Shaping an antibody Fv against a Flavobacteriaceae sorting domain protein

Target sequence: MIFSGTLGTNTQSESQFAVYPNPASKGYVNITSKVAGAKNVSIFDVLGKQVVKTTLIGDRLDISKLNSGVYIVKIEQGKTSTTKKLVVK

Starting Fv: VH: QVQLVQSGGEVKKPGASVKVSCKASGYTYDVYYVSWVRQAPGQGLEWMGWIIVELDITNYEQKFQGRVTMTTDTSTGTAYMELRSLTSDDTAVYYCARGKGNDNNLLEQRLMKVWGQGTTVTVSS VL: DIQLTQSPDSLAVSLGERATINCKSSQSLYDSDYGVNDLAWYQQKPGQPPKLLIYWASTRASGVPDRFSGSGSGTDFTLTISSLQAEDVAVYYCQQLPTISLTFGGGTKVDIK

Modelled complex:
Amino acid sequence: MIFSGTLGTNTQSESQFAVYPNPASKGYVNITSKVAGAKNVSIFDVLGKQVVKTTLIGDRLDISKLNSGVYIVKIEQGKTSTTKKLVVK
Amino acid sequence: QVQLVQSGGEVKKPGASVKVSCKASGYTYDVYYVSWVRQAPGQGLEWMGWIIVELDITNYEQKFQGRVTMTTDTSTGTAYMELRSLTSDDTAVYYCARGKGNDNNLLEQRLMKVWGQGTTVTVSS
Amino acid sequence: DIQLTQSPDSLAVSLGERATINCKSSQSLYDSDYGVNDLAWYQQKPGQPPKLLIYWASTRASGVPDRFSGSGSGTDFTLTISSLQAEDVAVYYCQQLPTISLTFGGGTKVDIK
């Protein structure tokens, strides 16, 4: 994103979403939000290929099928979108 | 409309370093790849590496590993490529390039849809 | 590493005639997860940065005239300019994308005969 970084309604907001543990070593992560409700979660490898796409109702996401490596997690809820780095061990 | 504007040309001596900037203007998306590509005089395009903005995830072509550092400054919307230990073989035009479009399809973001104007780096004794 | 070999290195084509450029990959560029051949074509006019023409082997980028088309699959790909115009004089490059290294072919220079 960037850029001449002006913003729309999309915020780079760690404050709305959290992803933990990171690094993840036990085959799952928790993705939480300050706002109740479902979250749309996509995880991509560094080639940009989508390896997970789900609507997450609770907080716990199974990632046991992911190989060790660095991933890109996109989380969308309502008009808010956040992208985070995830390290899987 | 995203536009990429690069820093001006530079003349360097062998052994020096160069840091080329690439500033994005216009609306930007959360995450996208910025690639760096160079072209020596009369030669083809040579991909050097990419960085994923906001996340600082990098991948460098093997021949540049150890000599190149790609970074970003998200507060200014600027990507940087620093190439160290220059030789005359590094004389080239250096381009930054990135994708455009929907953030939910990162495969398209690796496409080089938007290019900077190029920065000529001349390495001579 | 995937090597891309373009042919010919250069060609001259009369205005209004068909130009055909080939790109051969040392490995398949087919991505079975997405069902696409992940190869792109770029045009570079003298003194200008490259411009994306085709991606996924056959999908025309926005604003690219219909006379440009891409075809092929696996390891063998073709860029066709069905009726060469004066503004099409350029060097054309293929690029492989299914790996983390986004390497280019060596280029094909197209001139007016």

The target is a secretion system C-terminal sorting domain-containing protein from Flavobacteriaceae, possibly just one domain of it. The site comprises a loop from Asp45 to Gln50 and the strand residues Phe44, Val70, Tyr71, Ile72, Ser81, Thr83, Lys84 and Lys85. All structures and binding effects here are computed, and none has been measured in a laboratory.

Antibody residues are marked VH or VL and numbered sequentially along each chain; unmarked residues belong to the target. Each variant is compared with the template, the best design so far, which is initially the starting Fv.

1. What does VH Y29D+R110Y, in CDR-H1 and CDR-H3, do? Predicted affinity decreases sharply. In the template, VH Arg110 lies against target Leu47 and hydrogen-bonds to its backbone, while VH Tyr29 only grazes Met1. Tyrosine may be a poor substitute for arginine's long, flexible donor, but the variant cannot be placed reliably, and the new aspartate could also be responsible.

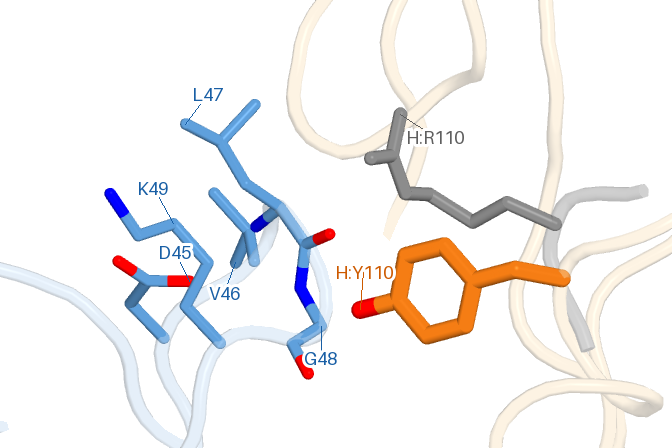
VH R110Y, overlaid on the template's pose near target Asp45 to Lys49, with the old side chain gray, the new one orange and target residues blue. Dashes in these pictures mark polar contacts in a single prediction; the discussion ignores those that don't recur across predictions.

2. How does VH L107F + VL Y34L, in CDR-H3 and CDR-L1, fare? Computed binding is essentially unchanged, and the template stays. VH Leu107 has a backbone hydrogen bond with target Gly48; in the repositioned complex, VH Phe107 rests against Lys49 instead. VL Leu34 loses the tyrosine's contact with Lys49 and its bond to the Gln50 backbone. One ring beside the lysine may compensate for losing another.

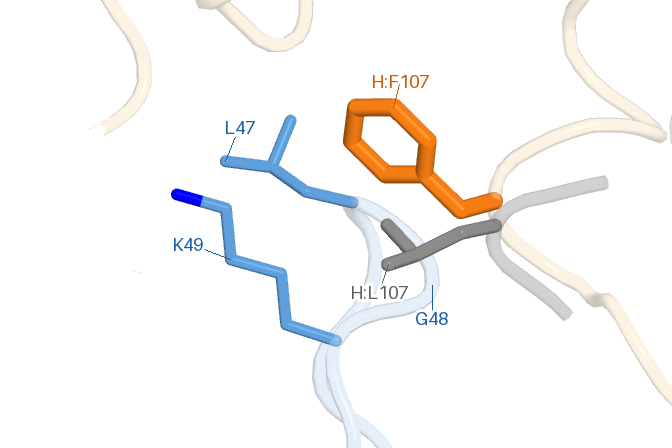
VH L107F beside target Leu47, Gly48 and Lys49.

3. What follows from VH L55Y+L107H, in CDR-H2 and CDR-H3? Computed binding goes down. The template's VH Leu55 fits against target Ile72, Thr83 and Lys84, and VH Leu107 bonds to Gly48. Tyrosine may crowd the strands, or histidine may be too polar beside the loop; with no dependable model of the complex, both remain guesses.

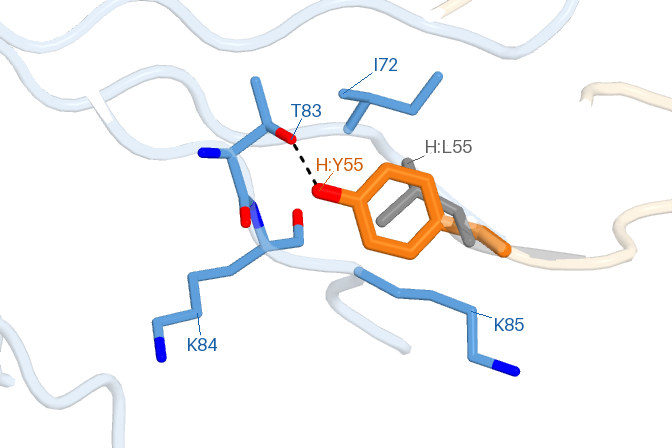
VH L55Y with target Ile72, Thr83, Lys84 and Lys85.

4. Does VH V53T+N104Y, in CDR-H2 and CDR-H3, matter? Predicted affinity holds about level, so the template is kept. Neither valine nor threonine at VH 53 engages the target steadily. The Fv moves, and VH 104 trades faint contacts with target Phe44, Lys74 and Glu76 for a faint one with Met1. Both positions appear peripheral.

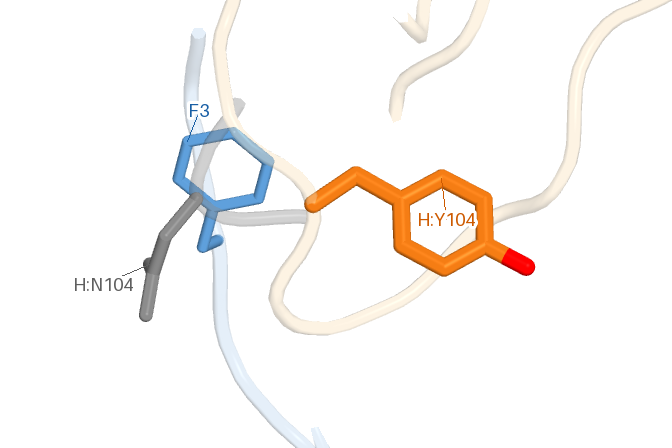
VH N104Y near target Phe3, with the template overlaid on the new pose.

5. What about VH N104P+N105S, both in CDR-H3? Predicted affinity increases, and this variant becomes the template. The Fv settles differently, but neither new residue has a lasting target contact, so contacts do not explain the gain. Proline restricts the backbone and might help present the neighboring VH Leu106 and Leu107.

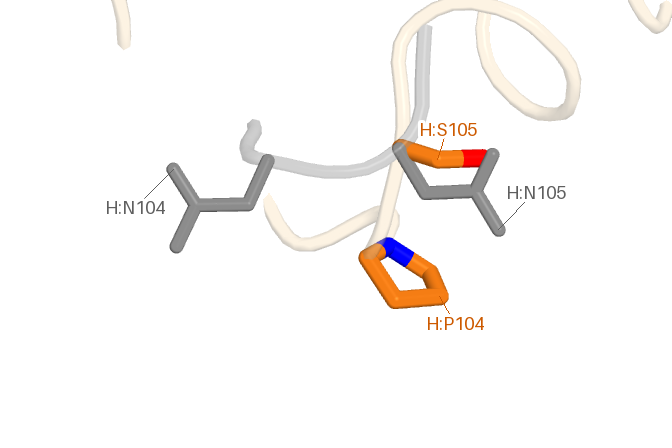
VH N104P+N105S, with the template overlaid on the new pose and no target residue close enough to draw.

6. What is the effect of VH L106R + VL Y34E, in CDR-H3 and CDR-L1? Computed binding goes down. In the template, VH Leu106 covers target Phe44, Gly48 and Ile72, and VL Tyr34 engages Lys49 and Gln50. Arginine would bring charge to a nonpolar patch, while glutamate, though opposite in charge to Lys49, offers no ring. The variant's placement is too uncertain to test either explanation.

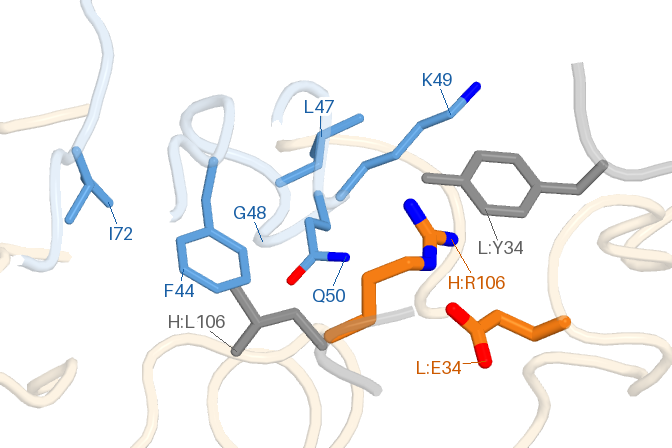
VH L106R + VL Y34E with target Phe44, Leu47 to Gln50, and Ile72.

7. How does VH L106N + VL D31T, in the same two loops, compare? Predicted affinity decreases, and no trustworthy arrangement emerges. Asparagine is about leucine's size but polar, probably a poor match for target Phe44 and Ile72. Threonine cannot keep the salt bridge between VL Asp31 and Lys49. Either change could account for the drop.

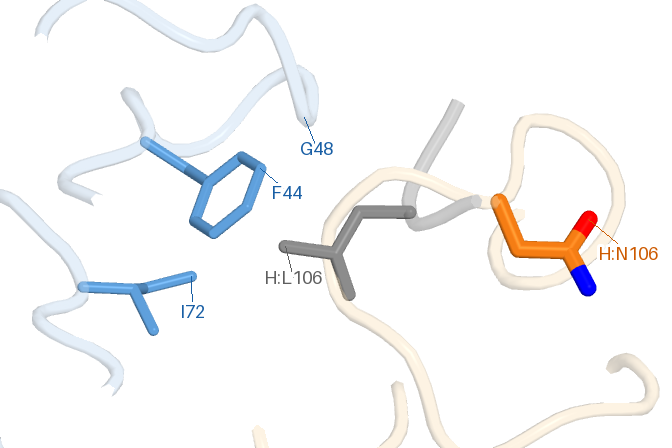
VH L106N facing target Phe44, Gly48 and Ile72.

8. What comes of VH I57V + VL Y34F, in CDR-H2 and CDR-L1? Computed binding goes down. Valine is one carbon short of VH Ile57, which reaches target Val70 and Lys85. Phenylalanine lacks the hydroxyl with which VL Tyr34 presumably bonds to the Gln50 backbone. These small deletions may add up, but the modelled complex is too doubtful to show how.

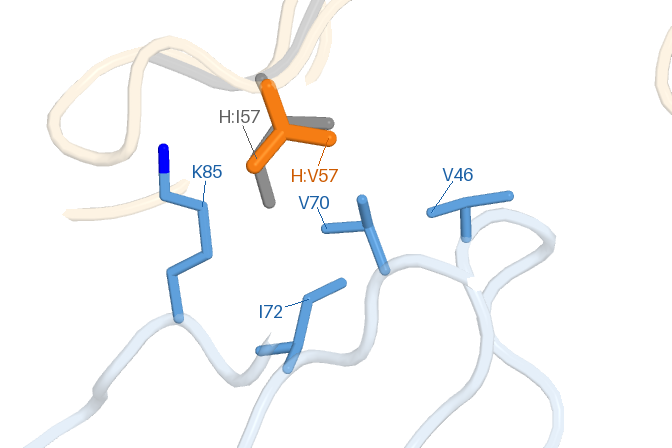
VH I57V among target Val46, Val70, Ile72 and Lys85.

9. Where does VH Y33V+W50M, in CDR-H1 and CDR-H2, lead? Predicted affinity decreases. VH Val33 loses the tyrosine's hydrogen bonds to the target backbone at Val46 and Gly48, and VH Met50 only brushes Val46, which tryptophan covered. As the Fv shifts, VH Ile57 picks up Val46, but VL Asp31, Asp33 and Tyr34 lose interactions with Lys49. Together, the two rings seem to hold the target loop in register.

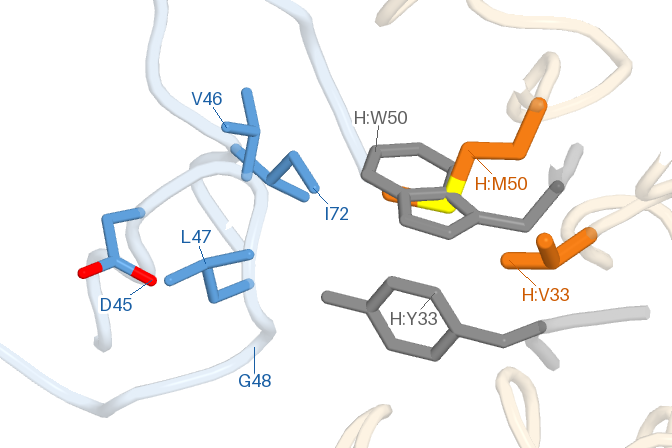
VH Y33V+W50M with target Asp45 to Gly48 and Ile72.

10. What happens with VH D30V+L106S, in CDR-H1 and CDR-H3? Computed binding goes down. VH 30 has no regular target contact before or after, whereas VH Ser106 gives up the leucine's hold on target Phe44, Gly48 and Ile72. The Fv moves, also losing the VH Tyr33 bond to Gly48 and VL Asp33 packing against Lys49. All three polar replacements of VH Leu106 accompany declines, suggesting a need for hydrophobic bulk, though none is tested alone.

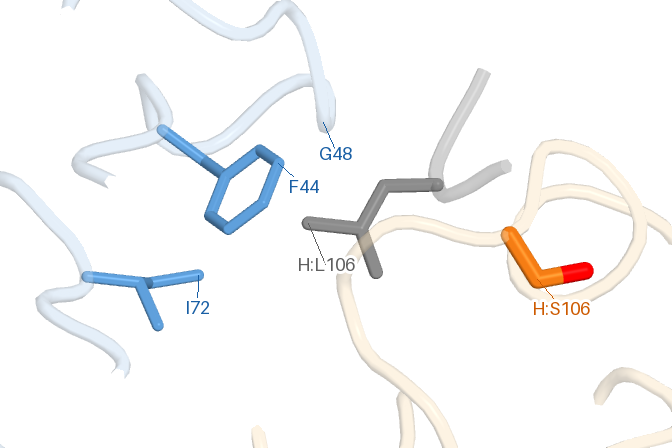
VH L106S opposite target Phe44, Gly48 and Ile72.

11. How does VH V31T+L107V, also in CDR-H1 and CDR-H3, perform? Predicted affinity decreases. The template's VH Val31 sits against target Thr83, and its VH Leu107 now lies along Gly48 and Lys49. In the altered pose, VH Thr31 merely skims Thr83 and VH Val107 merely skims Leu47. Added polarity at one position and shorter reach at the other plausibly loosen the fit.

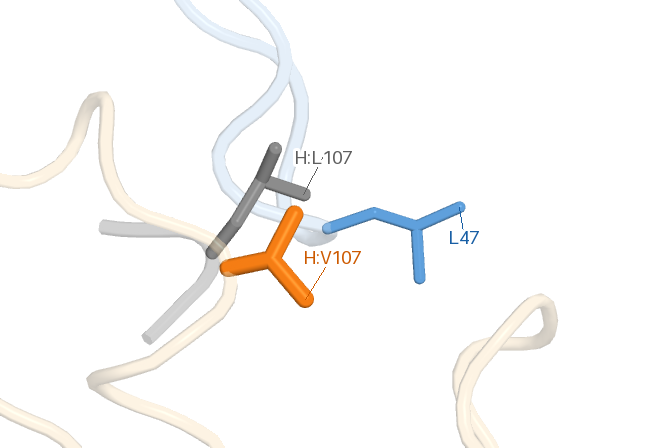
VH L107V near target Leu47, with the template overlaid on the new pose.

12. What does VH Y29S + VL G35N, in CDR-H1 and CDR-L1, bring? Computed binding goes up, making this the template. The Fv repositions, yet neither position touches the target consistently before or after, so any benefit is probably indirect. VH Tyr29 appears dispensable, which points to R110Y or to aspartate itself in the first variant.

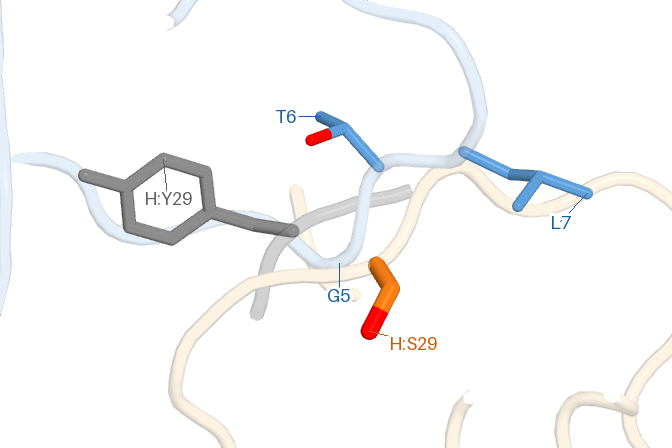
VH Y29S near target Gly5, Thr6 and Leu7, with the template overlaid on the new pose.

13. And VL V36I+D38Y, both in CDR-L1? Predicted affinity increases, and both mutations join the template. VL 36 remains out of steady contact, but VL Tyr38 reaches target Lys49, which the aspartate did not. With the accompanying shift, VL Asp33 loses its packing and salt bridge with that lysine. A ring against the lysine's hydrocarbon stem may outweigh an exposed ion pair, although VL Ile36 could contribute.

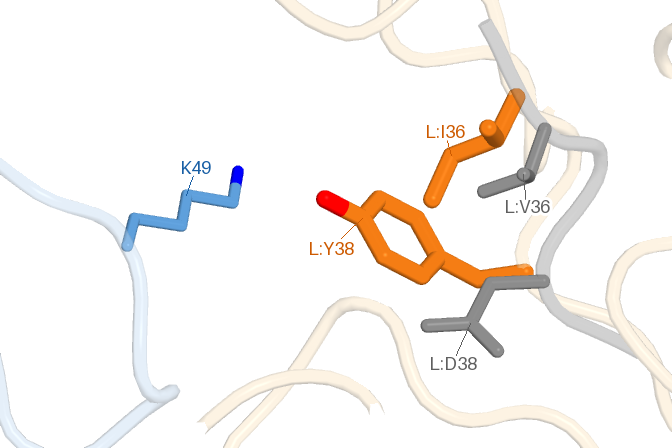
VL V36I+D38Y beside target Lys49.

14. What results from VH Y32S + VL L102P, in CDR-H1 and CDR-L3? Computed binding goes up, and the variant takes over as template. Neither the old nor the new residues have persistent target contacts, leaving the gain unexplained. The mutations may shape the loops carrying VH Tyr33 and VL Ile100, which meet target Val46 and Leu47 respectively.

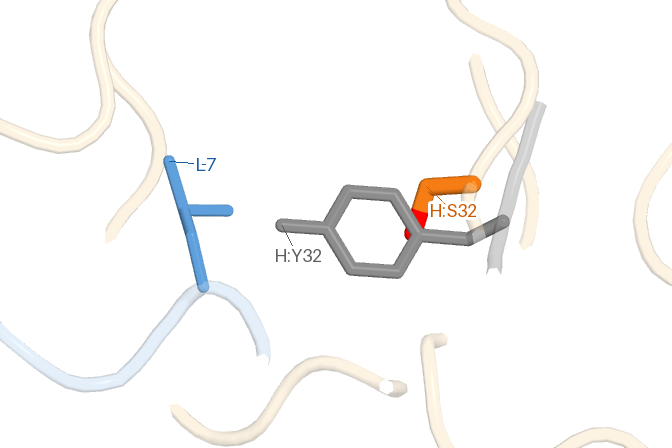
VH Y32S near target Leu7.

15. How does VH L55V + VL Y34Q, in CDR-H2 and CDR-L1, turn out? Predicted affinity decreases. VH Val55 keeps target Thr83 and Lys84 but exchanges Ile72 for Lys85. VL Gln34 loses the Gln50 bond and scarcely reaches Lys49. In the displaced complex, VH Ile52 meets Ile72, and VH Ile57 replaces VH Trp50 against Val46. These new contacts apparently do not repay the losses.

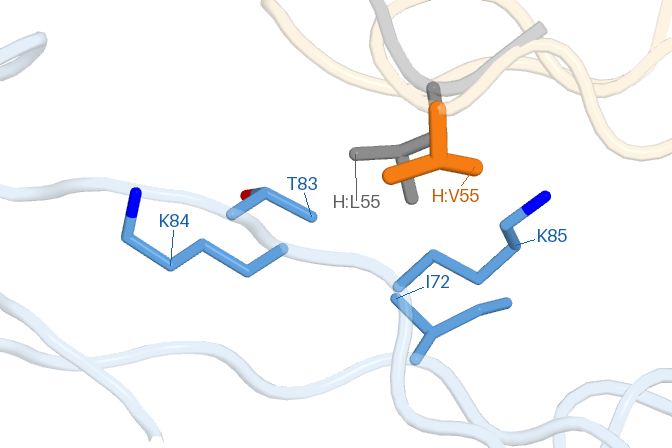
VH L55V against target Ile72, Thr83, Lys84 and Lys85.

16. What does VH G26S+Y33H, both in CDR-H1, do? Computed binding goes down. VH 26 makes no sustained contact either way. VH His33 keeps the hydrogen bond to the target Val46 backbone but loses tyrosine's bond to Gly48 and its packing against Val46, which VH Ile52 takes up as the Fv shifts. The smaller ring seems to do only part of the job, though losing glycine's flexibility may also matter.

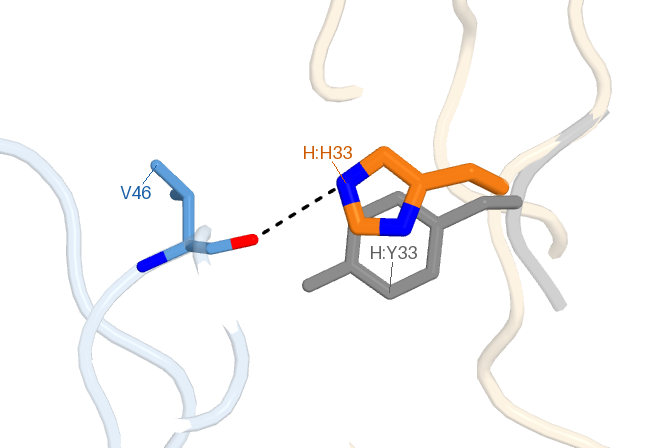
VH Y33H at target Val46, with the template overlaid on the new pose.

The best design is variant 14, carrying VH Y29S+Y32S+N104P+N105S and VL G35N+V36I+D38Y+L102P. Its predicted affinity is far above that of the starting Fv, and its interface is modelled with moderate confidence.

Final Fv: VH: QVQLVQSGGEVKKPGASVKVSCKASGYTSDVSYVSWVRQAPGQGLEWMGWIIVELDITNYEQKFQGRVTMTTDTSTGTAYMELRSLTSDDTAVYYCARGKGNDPSLLEQRLMKVWGQGTTVTVSS VL: DIQLTQSPDSLAVSLGERATINCKSSQSLYDSDYNINYLAWYQQKPGQPPKLLIYWASTRASGVPDRFSGSGSGTDFTLTISSLQAEDVAVYYCQQLPTISPTFGGGTKVDIK

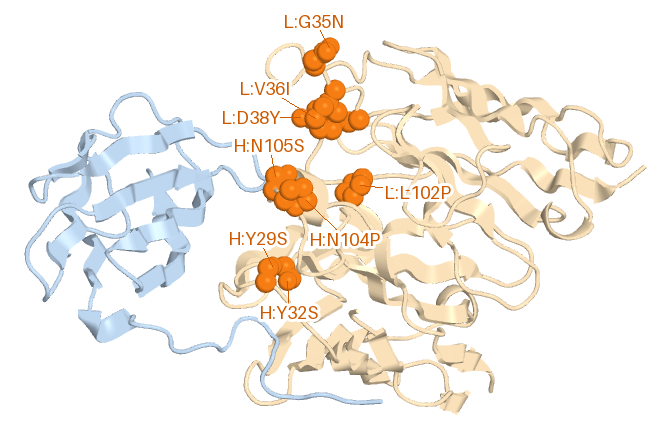
The final complex, with the target pale blue, the Fv pale orange and side chains that differ from the start shown as orange spheres.

The predictions favor a binder that grips the target's protruding loop and covers the adjacent strands. On the loop, VH Tyr33 supplies a long aromatic donor for the Val46 and Gly48 backbone, and VH Trp50 a broad ring for Val46. VH Arg110 and VL Ile100 lay hydrocarbon against Leu47, and VH Leu107 meets Gly48. Lys49 suits an acid, VL Asp31, together with the rings of VL Tyr34 and Tyr38. On the strands, aliphatic side chains are preferred: VH Leu106 for Phe44 and Ile72, VH Leu55 for Ile72, Thr83 and Lys84, VH Ile57 for Val70 and Lys85, and VH Val31 for Thr83.

Because every variant pairs two mutations, these preferences are inferences. The predictions argue against polar or charged residues at VH 106, shortened aliphatic contacts, smaller residues at VH 33 and 50, and removing VL Tyr34 without another ring near Lys49. They favor keeping that core and varying nearby loop positions that have little or no target contact, where all the retained mutations arise.